A histidine sits among leucines on a helical face of the flagellar protein FliT from Seleniivibrio, with acidic side chains and lysines around the edges of the patch. This is the target site for a 65-residue minibinder. The structures and binding effects described here all come from computation, and none has been measured.

Target sequence: MITVSNILIRKQSCMSQSDFDVLFKQSYEAAKDLITREFDDSFLEKYQNYSFYIDQLVEFLDSVPEKSEHIISQTKNLLAEHKKVLNRLENEKTEIGKKISDKICNEHIRQKYTAKSIQSALLNKKI

Starting binder: NPNEPPSDAEVRAALARLERGEPSEEDLRVLARFLSHSQDEGRRRHVRMLFLVFGLSPEEAARLQ

Backbone model:
């Protein structure tokens, strides 16, 4: 039975440059938003949505054996923005660590567990 | 040791060469090890996309000796 081969052939024939363009636009605009938006309570959720778009894009790219110059060029543009998103996250992790240190020094650790969900995600786990 | 995660310095150097389009076979092995061991999903996505842009397979690179 050649069901896997038929699925792969159908997957390739069902994916097009216009499908890529939609997924790229979603990813690219989400990246630009993350680079500039305020670091507020919703930031982590927006980053998770962005990560979902990137995962879908990676799956699409993996499914296409030969990539057009358009796809390669746009993916390089997305890589540049993705790098900025990662740099933004690293900067925010540094700032949170500094604020925690300063606050402990000034206020005797009265808020040691108040915002642990967001800070734990950034300081202790990689995203 | 191929079962250890690569150092950050090794990963950064390998990435820089791949981004220039001039990776060595060793660079590809370093990045494949990174993909196998790293829990940093954002950096894994970066390396993954870069491999795909250059028509490289992380799975095949991991099998290099």

The binder leans mainly on its third helix. Gly42 makes a backbone hydrogen bond to that histidine, the target's His82, while Met49, Leu50, Leu52 and Val53 cover largely nonpolar surface. The binder's Arg45, Arg48 and Glu19 form salt bridges with the target's Asp55, Asp62 and Lys83, respectively. Each candidate carries replacements in the binder and is compared with the reference, the best design so far.

The first candidate changes His46 to Ile, in the third helix, and predicted affinity decreases sharply. Isoleucine retains the histidine's contacts with the target's Leu79 and His82 and adds Lys83 and Leu86, but the binder's Met49 shifts from Ile54 toward Leu78 and its Leu52 leaves Asp62. A beta-branched side chain may sit awkwardly in this helix, though the contacts do not account for so large a drop.

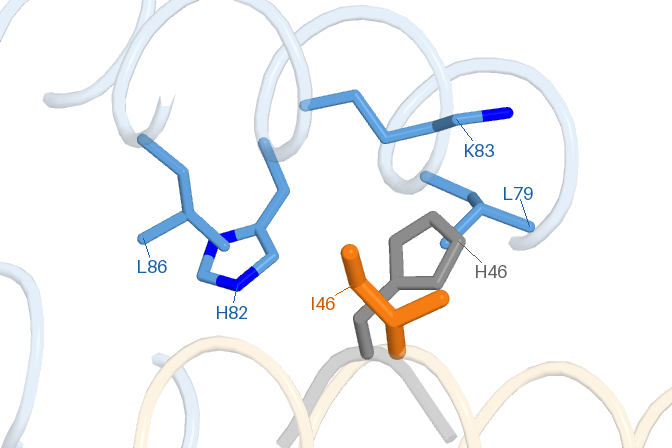
His46 to Ile, with the old side chain gray, the new one orange, and the target's Leu79, His82, Lys83 and Leu86 blue. Each close-up shows one of several predicted models, with close polar atoms joined by dashes; the text follows the consensus of the predictions, so the two can differ.

Combining His46 to Arg, Arg48 to Tyr and Leu52 to Phe is strongly disfavored by the calculation. No reliable docking emerges, so there are no new contacts to read. Tyrosine cannot reproduce the arginine's salt bridge to the target's Asp62, but any of the three replacements could be responsible.

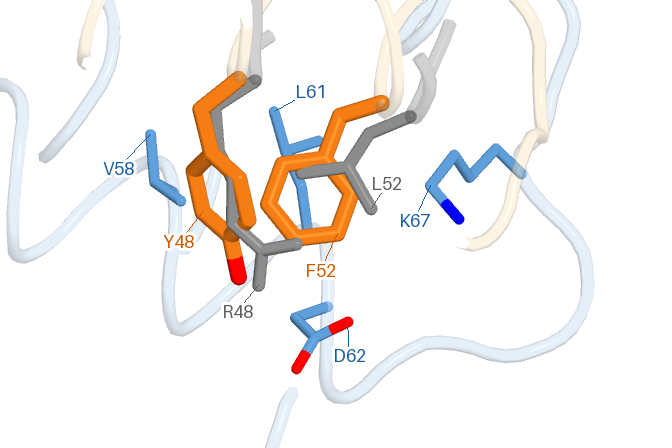
Leu52 to Phe and Arg48 to Tyr, overlaid on the reference pose beside the target's Val58, Leu61, Asp62 and Lys67.

With Arg43 to Glu, the binder is expected to be much weaker. The arginine only grazes the target's Leu86, and glutamate rests against it more fully, yet the binder's Glu19 loses its salt bridge to Lys83. Reversing the charge plausibly upsets the local electrostatics, an indirect cost from a residue that hardly touches the target.

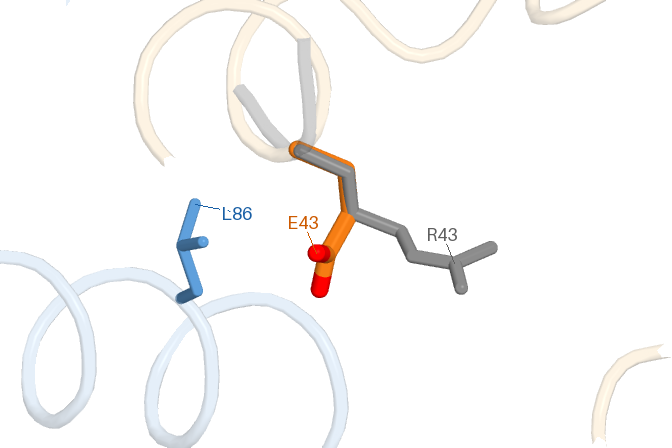
Arg43 to Glu beside the target's Leu86.

Next comes Met49 to His, for which the modelled interaction gets far weaker. Methionine lies at the center of the interface against the target's Ile54, Leu79 and His82, whereas the histidine variant cannot be placed with confidence. A rigid, polar ring probably suits this greasy hollow much less than a flexible, nonpolar chain.

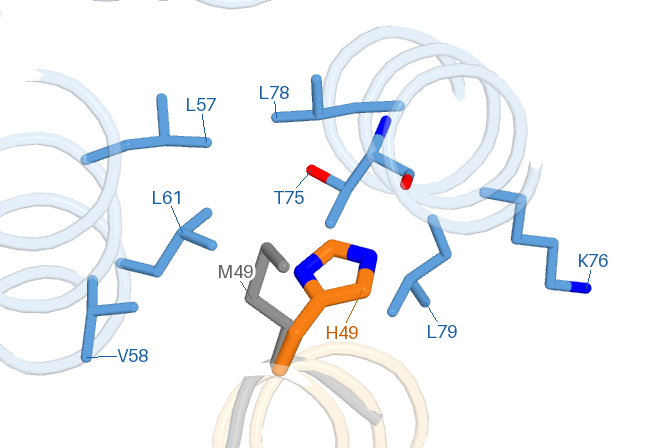
Met49 to His, overlaid on the reference pose among target residues including Val58, Leu61, Thr75, Leu78 and Leu79.

Predicted affinity is lower for Arg43 to Ser, Arg48 to Lys and Leu52 to Met together. Serine, like the arginine, just brushes the target's Leu86, and methionine extends the leucine's contacts to Val58 and Lys67. Lysine stays against Val58 but gives up the salt bridge to Asp62, a possible cause that this combination does not isolate.

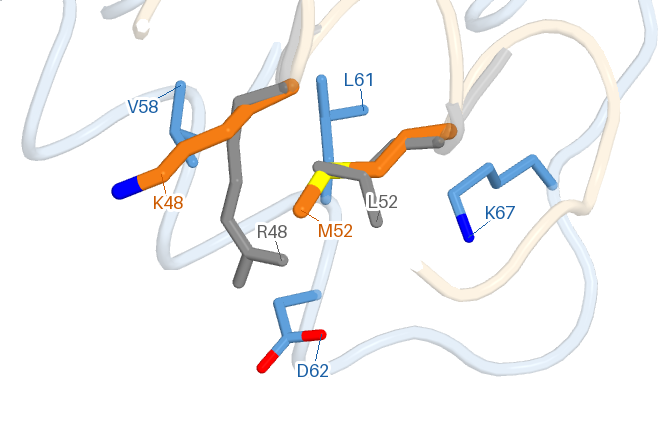
Leu52 to Met and Arg48 to Lys near the target's Val58, Leu61, Asp62 and Lys67.

The candidate with Asp40 to Trp, Arg45 to Tyr and Arg48 to Tyr shows a steep fall in predicted affinity. Tryptophan reaches from a previously unengaged loop position to the target's Tyr47 and Ser51. The tyrosines hydrogen-bond to Asp55 and Asp62, where the arginines had formed salt bridges. Extra aromatic contact apparently cannot make up for the lost charge pairing, although other contacts in the helix also rearrange.

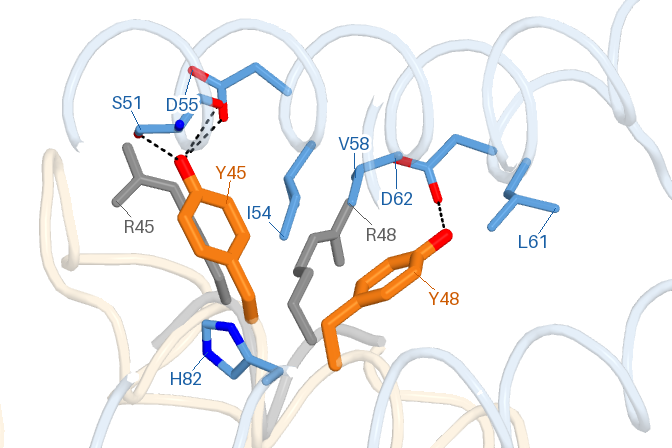
Arg45 to Tyr and Arg48 to Tyr along the target's Ser51, Ile54, Asp55, Val58 and Asp62.

For Leu52 to Asn, predicted affinity increases. Leucine simply rests against the target's Leu61 and Asp62; asparagine keeps the Leu61 contact and hydrogen-bonds to both Asp62 and Lys67. An amide can donate and accept hydrogen bonds, which seems well matched to this polar rim. The binder's Arg48 also gains a salt bridge to Glu59, while its Arg45 meets His82 and its His46 meets Lys83. This candidate becomes the reference.

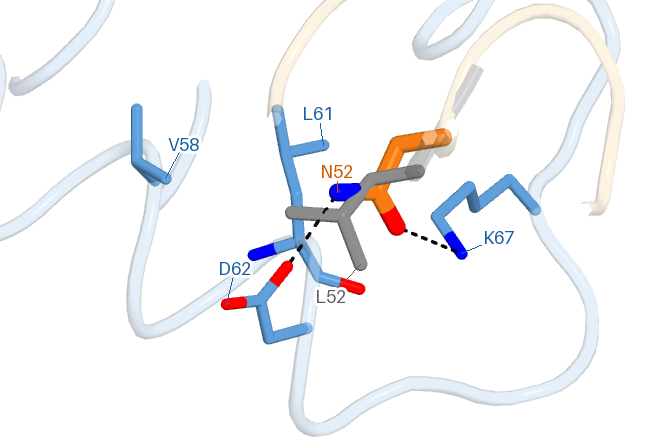
Leu52 to Asn with the target's Val58, Leu61, Asp62 and Lys67.

Adding Ser7 to Pro, Leu15 to Ile and His46 to Gln gives what is expected to be a stronger binder. Position 7, in a loop, and position 15, in the first helix, have no lasting contact with the target before or after. Glutamine trades the histidine's contacts with the target's Leu79 and Lys83 for Leu86. It is the only interface replacement, but the others could act through the binder's fold, so the credit stays shared. All three pass into the new reference.

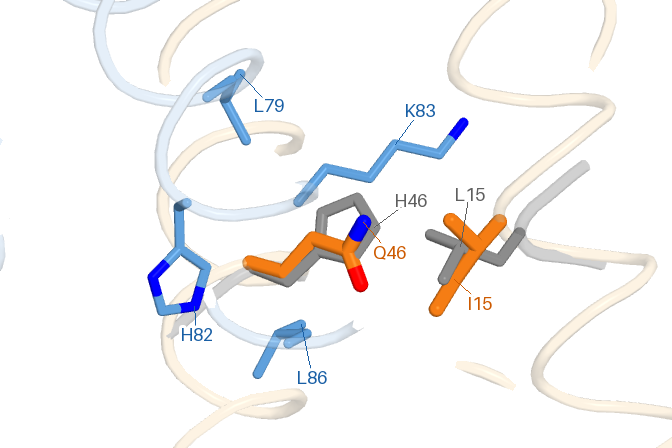
His46 to Gln and Leu15 to Ile, with the target's Leu79, His82, Lys83 and Leu86.

The calculation disfavors His37 to Phe, Gln46 to Met and Asn52 to His as a set. Position 37, in the second helix, stays clear of the target. Methionine adds the target's Leu79, and histidine preserves the hydrogen bonds to Asp62 and Lys67. However, the binder's Arg48 loses Glu59 and its Met49 loses Ile54 and Val58, suggesting that the rim hydrogen bonds are not enough if the helix sits less snugly.

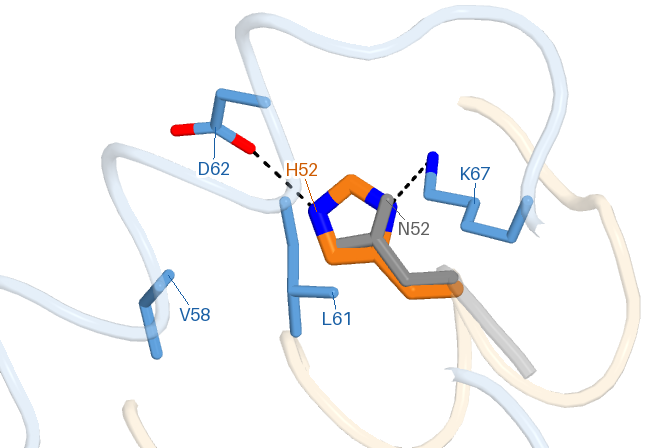
Asn52 to His next to the target's Val58, Leu61, Asp62 and Lys67.

Glu19 to Arg, Arg45 to Gln and Leu50 to Ala together make the modelled interaction much weaker. The complex has no dependable geometry. Chemically, the set removes the charges that pair with the target's Lys83 and Asp55 and trims the side chain covering Leu79, and these costs cannot be separated.

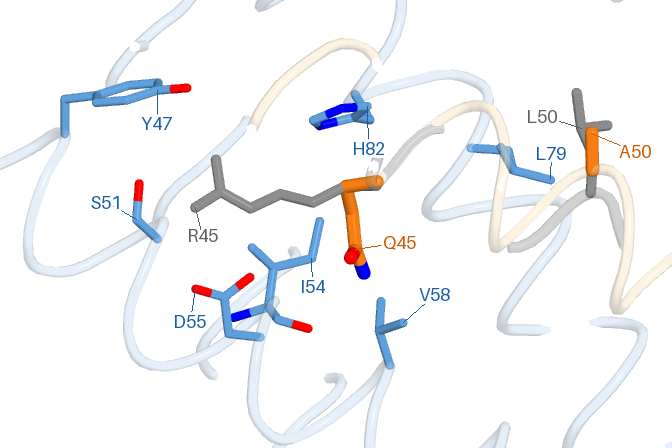
Arg45 to Gln and Leu50 to Ala, overlaid on the reference pose near the target's Tyr47, Asp55, Leu79 and His82.

When the replacements are Asp40 to Tyr, Gly42 to Tyr and Arg45 to Val, predicted affinity decreases. Position 40 loses its faint contact with the target's Lys125 and Ile127. Tyr42 keeps the backbone bond to His82 and spreads across Tyr47, Tyr50, Leu86 and Leu89. Valine still touches Ile54 and His82 but offers nothing to Asp55, and the binder's Met49 leaves Val58. Those losses may outweigh the new aromatic surface.

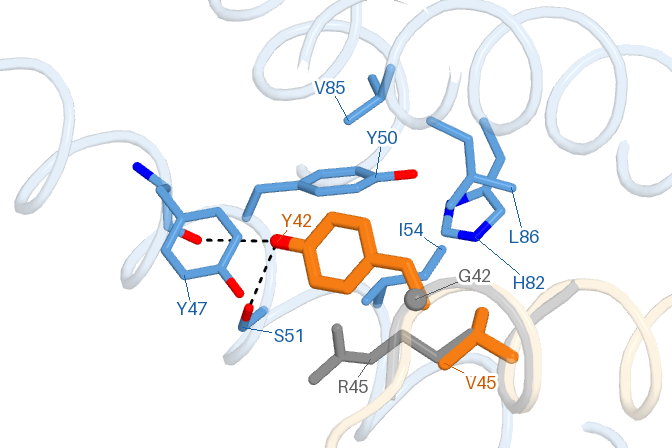
Gly42 to Tyr and Arg45 to Val among the target's Tyr47, Tyr50, Ile54, His82 and Leu86.

A candidate bearing Glu19 to Gln, Arg43 to His and Asn52 to Asp is expected to be a far weaker binder. Its position on the target is uncertain. Glutamine lacks the charge that pairs with the target's Lys83, and aspartate would bring a negative charge beside Asp62. Either could contribute, as could the loss of Arg43.

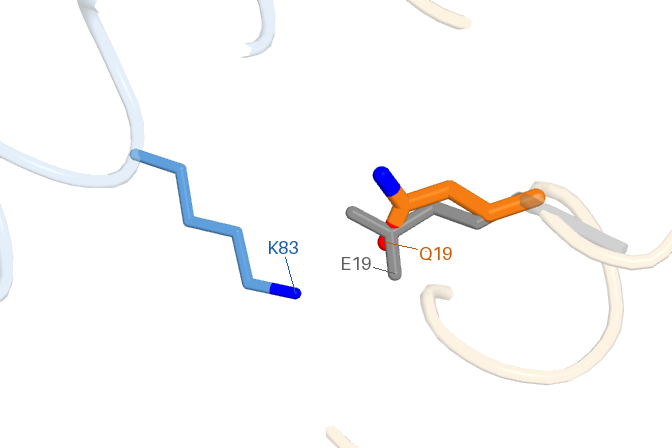
Glu19 to Gln, overlaid on the reference pose with the target's Lys83.

With Pro7 to Ser, Glu25 to Asp and His37 to Leu, predicted affinity is essentially unchanged. None of these loop and second-helix positions engages the target steadily in either form. The result hints that Pro7 matters little, though compensating effects are possible. The reference is retained.

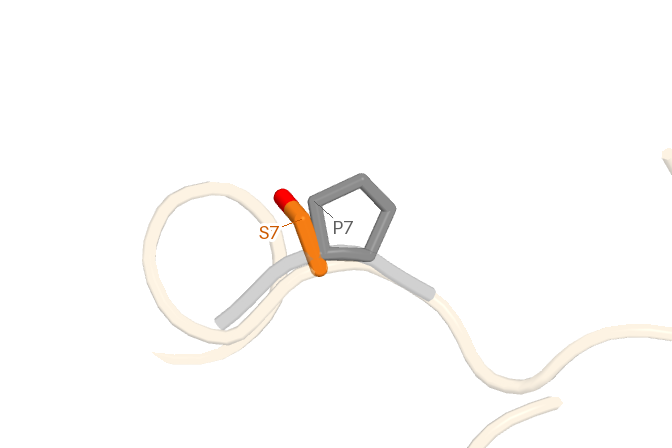
Pro7 to Ser, with no target residue near enough to draw.

The modelled interaction gets weaker with Glu19 to Asn, Gln39 to Met and Gln46 to Tyr. Asparagine drops the salt bridge to the target's Lys83, methionine loses a glancing loop contact with Lys125, and tyrosine lies against Leu79 and His82 instead of Leu86. The binder shifts and its Met49 parts from Val58, perhaps reflecting both the missing charge and the bulkier ring.

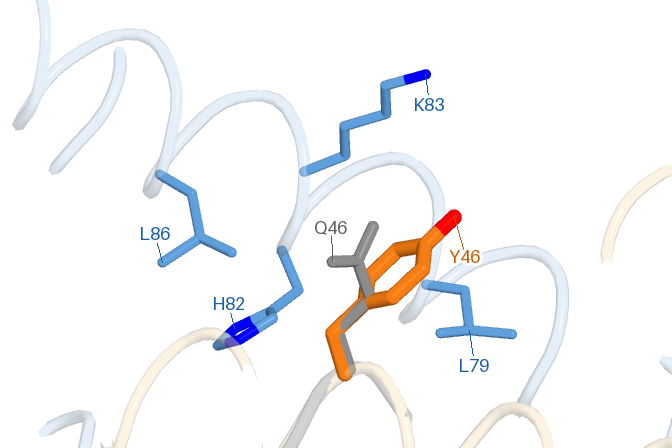
Gln46 to Tyr beside the target's Leu79, His82, Lys83 and Leu86.

Glu41 to Asp, Gln46 to Val and Asn52 to Tyr yield a candidate whose predicted affinity is lower. Aspartate no longer skims the target's Lys126 and Ile127, and valine touches Leu79 rather than Leu86. Tyrosine reaches Ile71 and Ile72 but forfeits the hydrogen bonds to Asp62 and Lys67. The binder's Met49 also loses Ile54 and Val58, so added bulk at the rim may come at the center's expense.

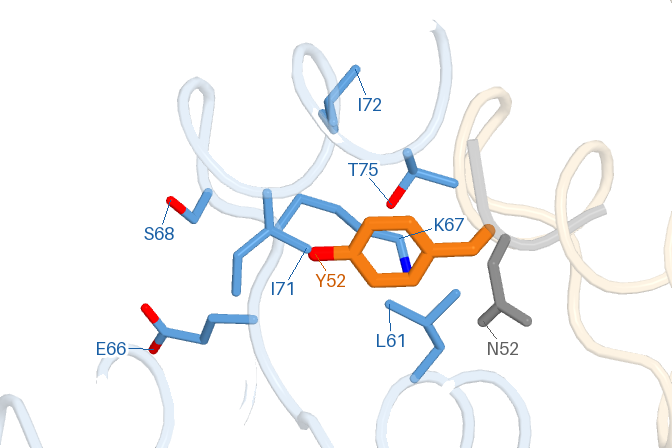
Asn52 to Tyr with target residues including Leu61, Lys67, Ile71 and Ile72.

Taken together, Glu19 to Tyr, Gln46 to Leu and Asn52 to Gln are heavily disfavored by the calculation. The binder docks in another arrangement altogether. Tyr19 leaves the target's Lys83 for Ile54, Asp55 and Val58, Leu46 moves to Leu61 and Asp62, and Gln52 merely brushes Lys76. With everything displaced, little can be inferred about each side chain's fit at its original site.

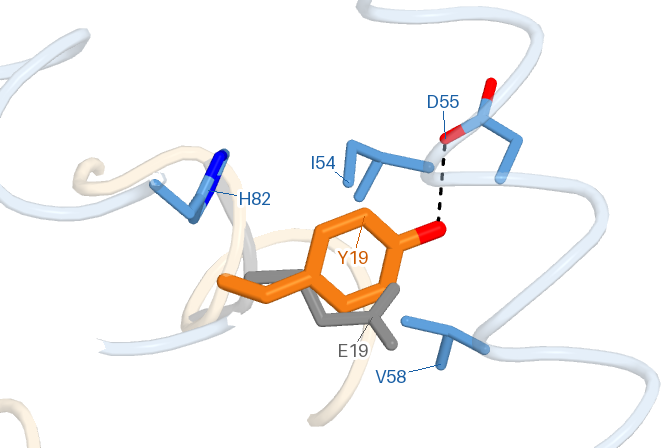
Glu19 to Tyr, with the earlier binder overlaid on the candidate's pose, near the target's Ile54, Asp55, Val58 and His82.

For Gly42 to Ala, Gln46 to Asn and Asn52 to Asp, predicted affinity is much lower. No trustworthy binding mode is found. Aspartate again would face the target's Asp62 without an amide to donate a hydrogen bond, but it has never been tried alone. Crowding by alanine is a doubtful explanation, since tyrosine at that position kept the backbone bond to His82.

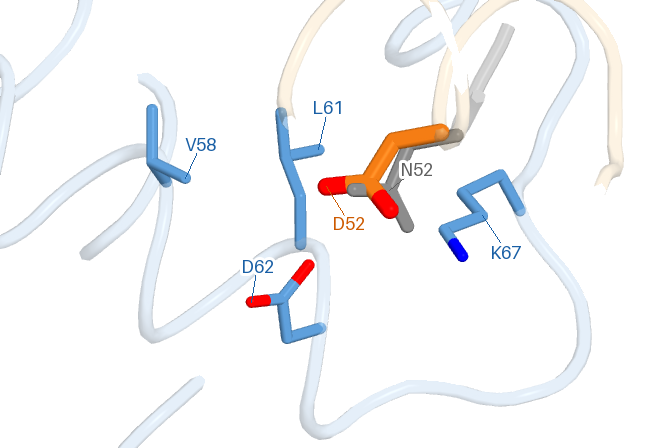
Asn52 to Asp, overlaid on the reference pose beside the target's Val58, Leu61, Asp62 and Lys67.

The best design overall is therefore the reference carrying Ser7 to Pro, Leu15 to Ile, His46 to Gln and Leu52 to Asn. It is expected to be a much stronger binder than the starting design, and its interface is modelled with confidence.

Final binder: NPNEPPPDAEVRAAIARLERGEPSEEDLRVLARFLSHSQDEGRRRQVRMLFNVFGLSPEEAARLQ

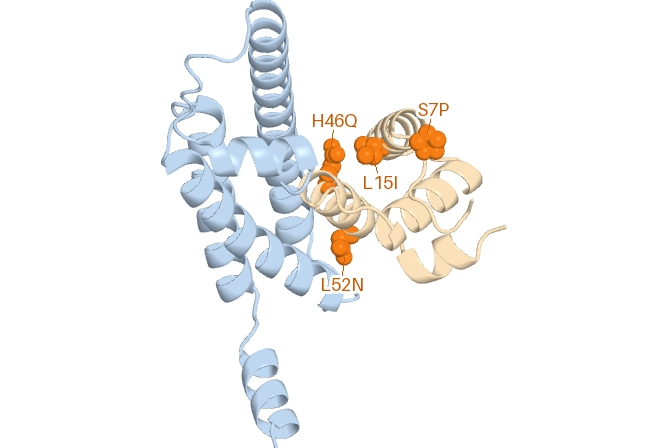
The whole final complex, with the target pale blue, the binder pale orange, and side chains that differ from the start as orange spheres.

What the predictions favor against this target is a helix with a nonpolar center and well-matched polar edges. The binder's Met49 supplies a flexible hydrophobic chain among the target's Ile54, Val58, Thr75, Leu78, Leu79 and His82. Beside it, Leu50 covers Leu79, Val53 meets Thr75 and Lys76, and the Gly42 backbone bonds to His82. The favored charges are Arg45 for the target's Asp55, Arg48 for Glu59 and Asp62, and Glu19 for Lys83, although each of these was only replaced alongside other residues. Position 52 does best with a small neutral amide, asparagine, linking Asp62 and Lys67. Glutamine at 46, against Leu86, has less direct support.

The predictions argue most clearly against histidine at 49, isoleucine at 46 and glutamate at 43. More tentatively, they advise against aspartate at 52 and against exchanging salt bridges for aromatic bulk, since a side chain that touches more of this target often fails to improve the modelled interaction.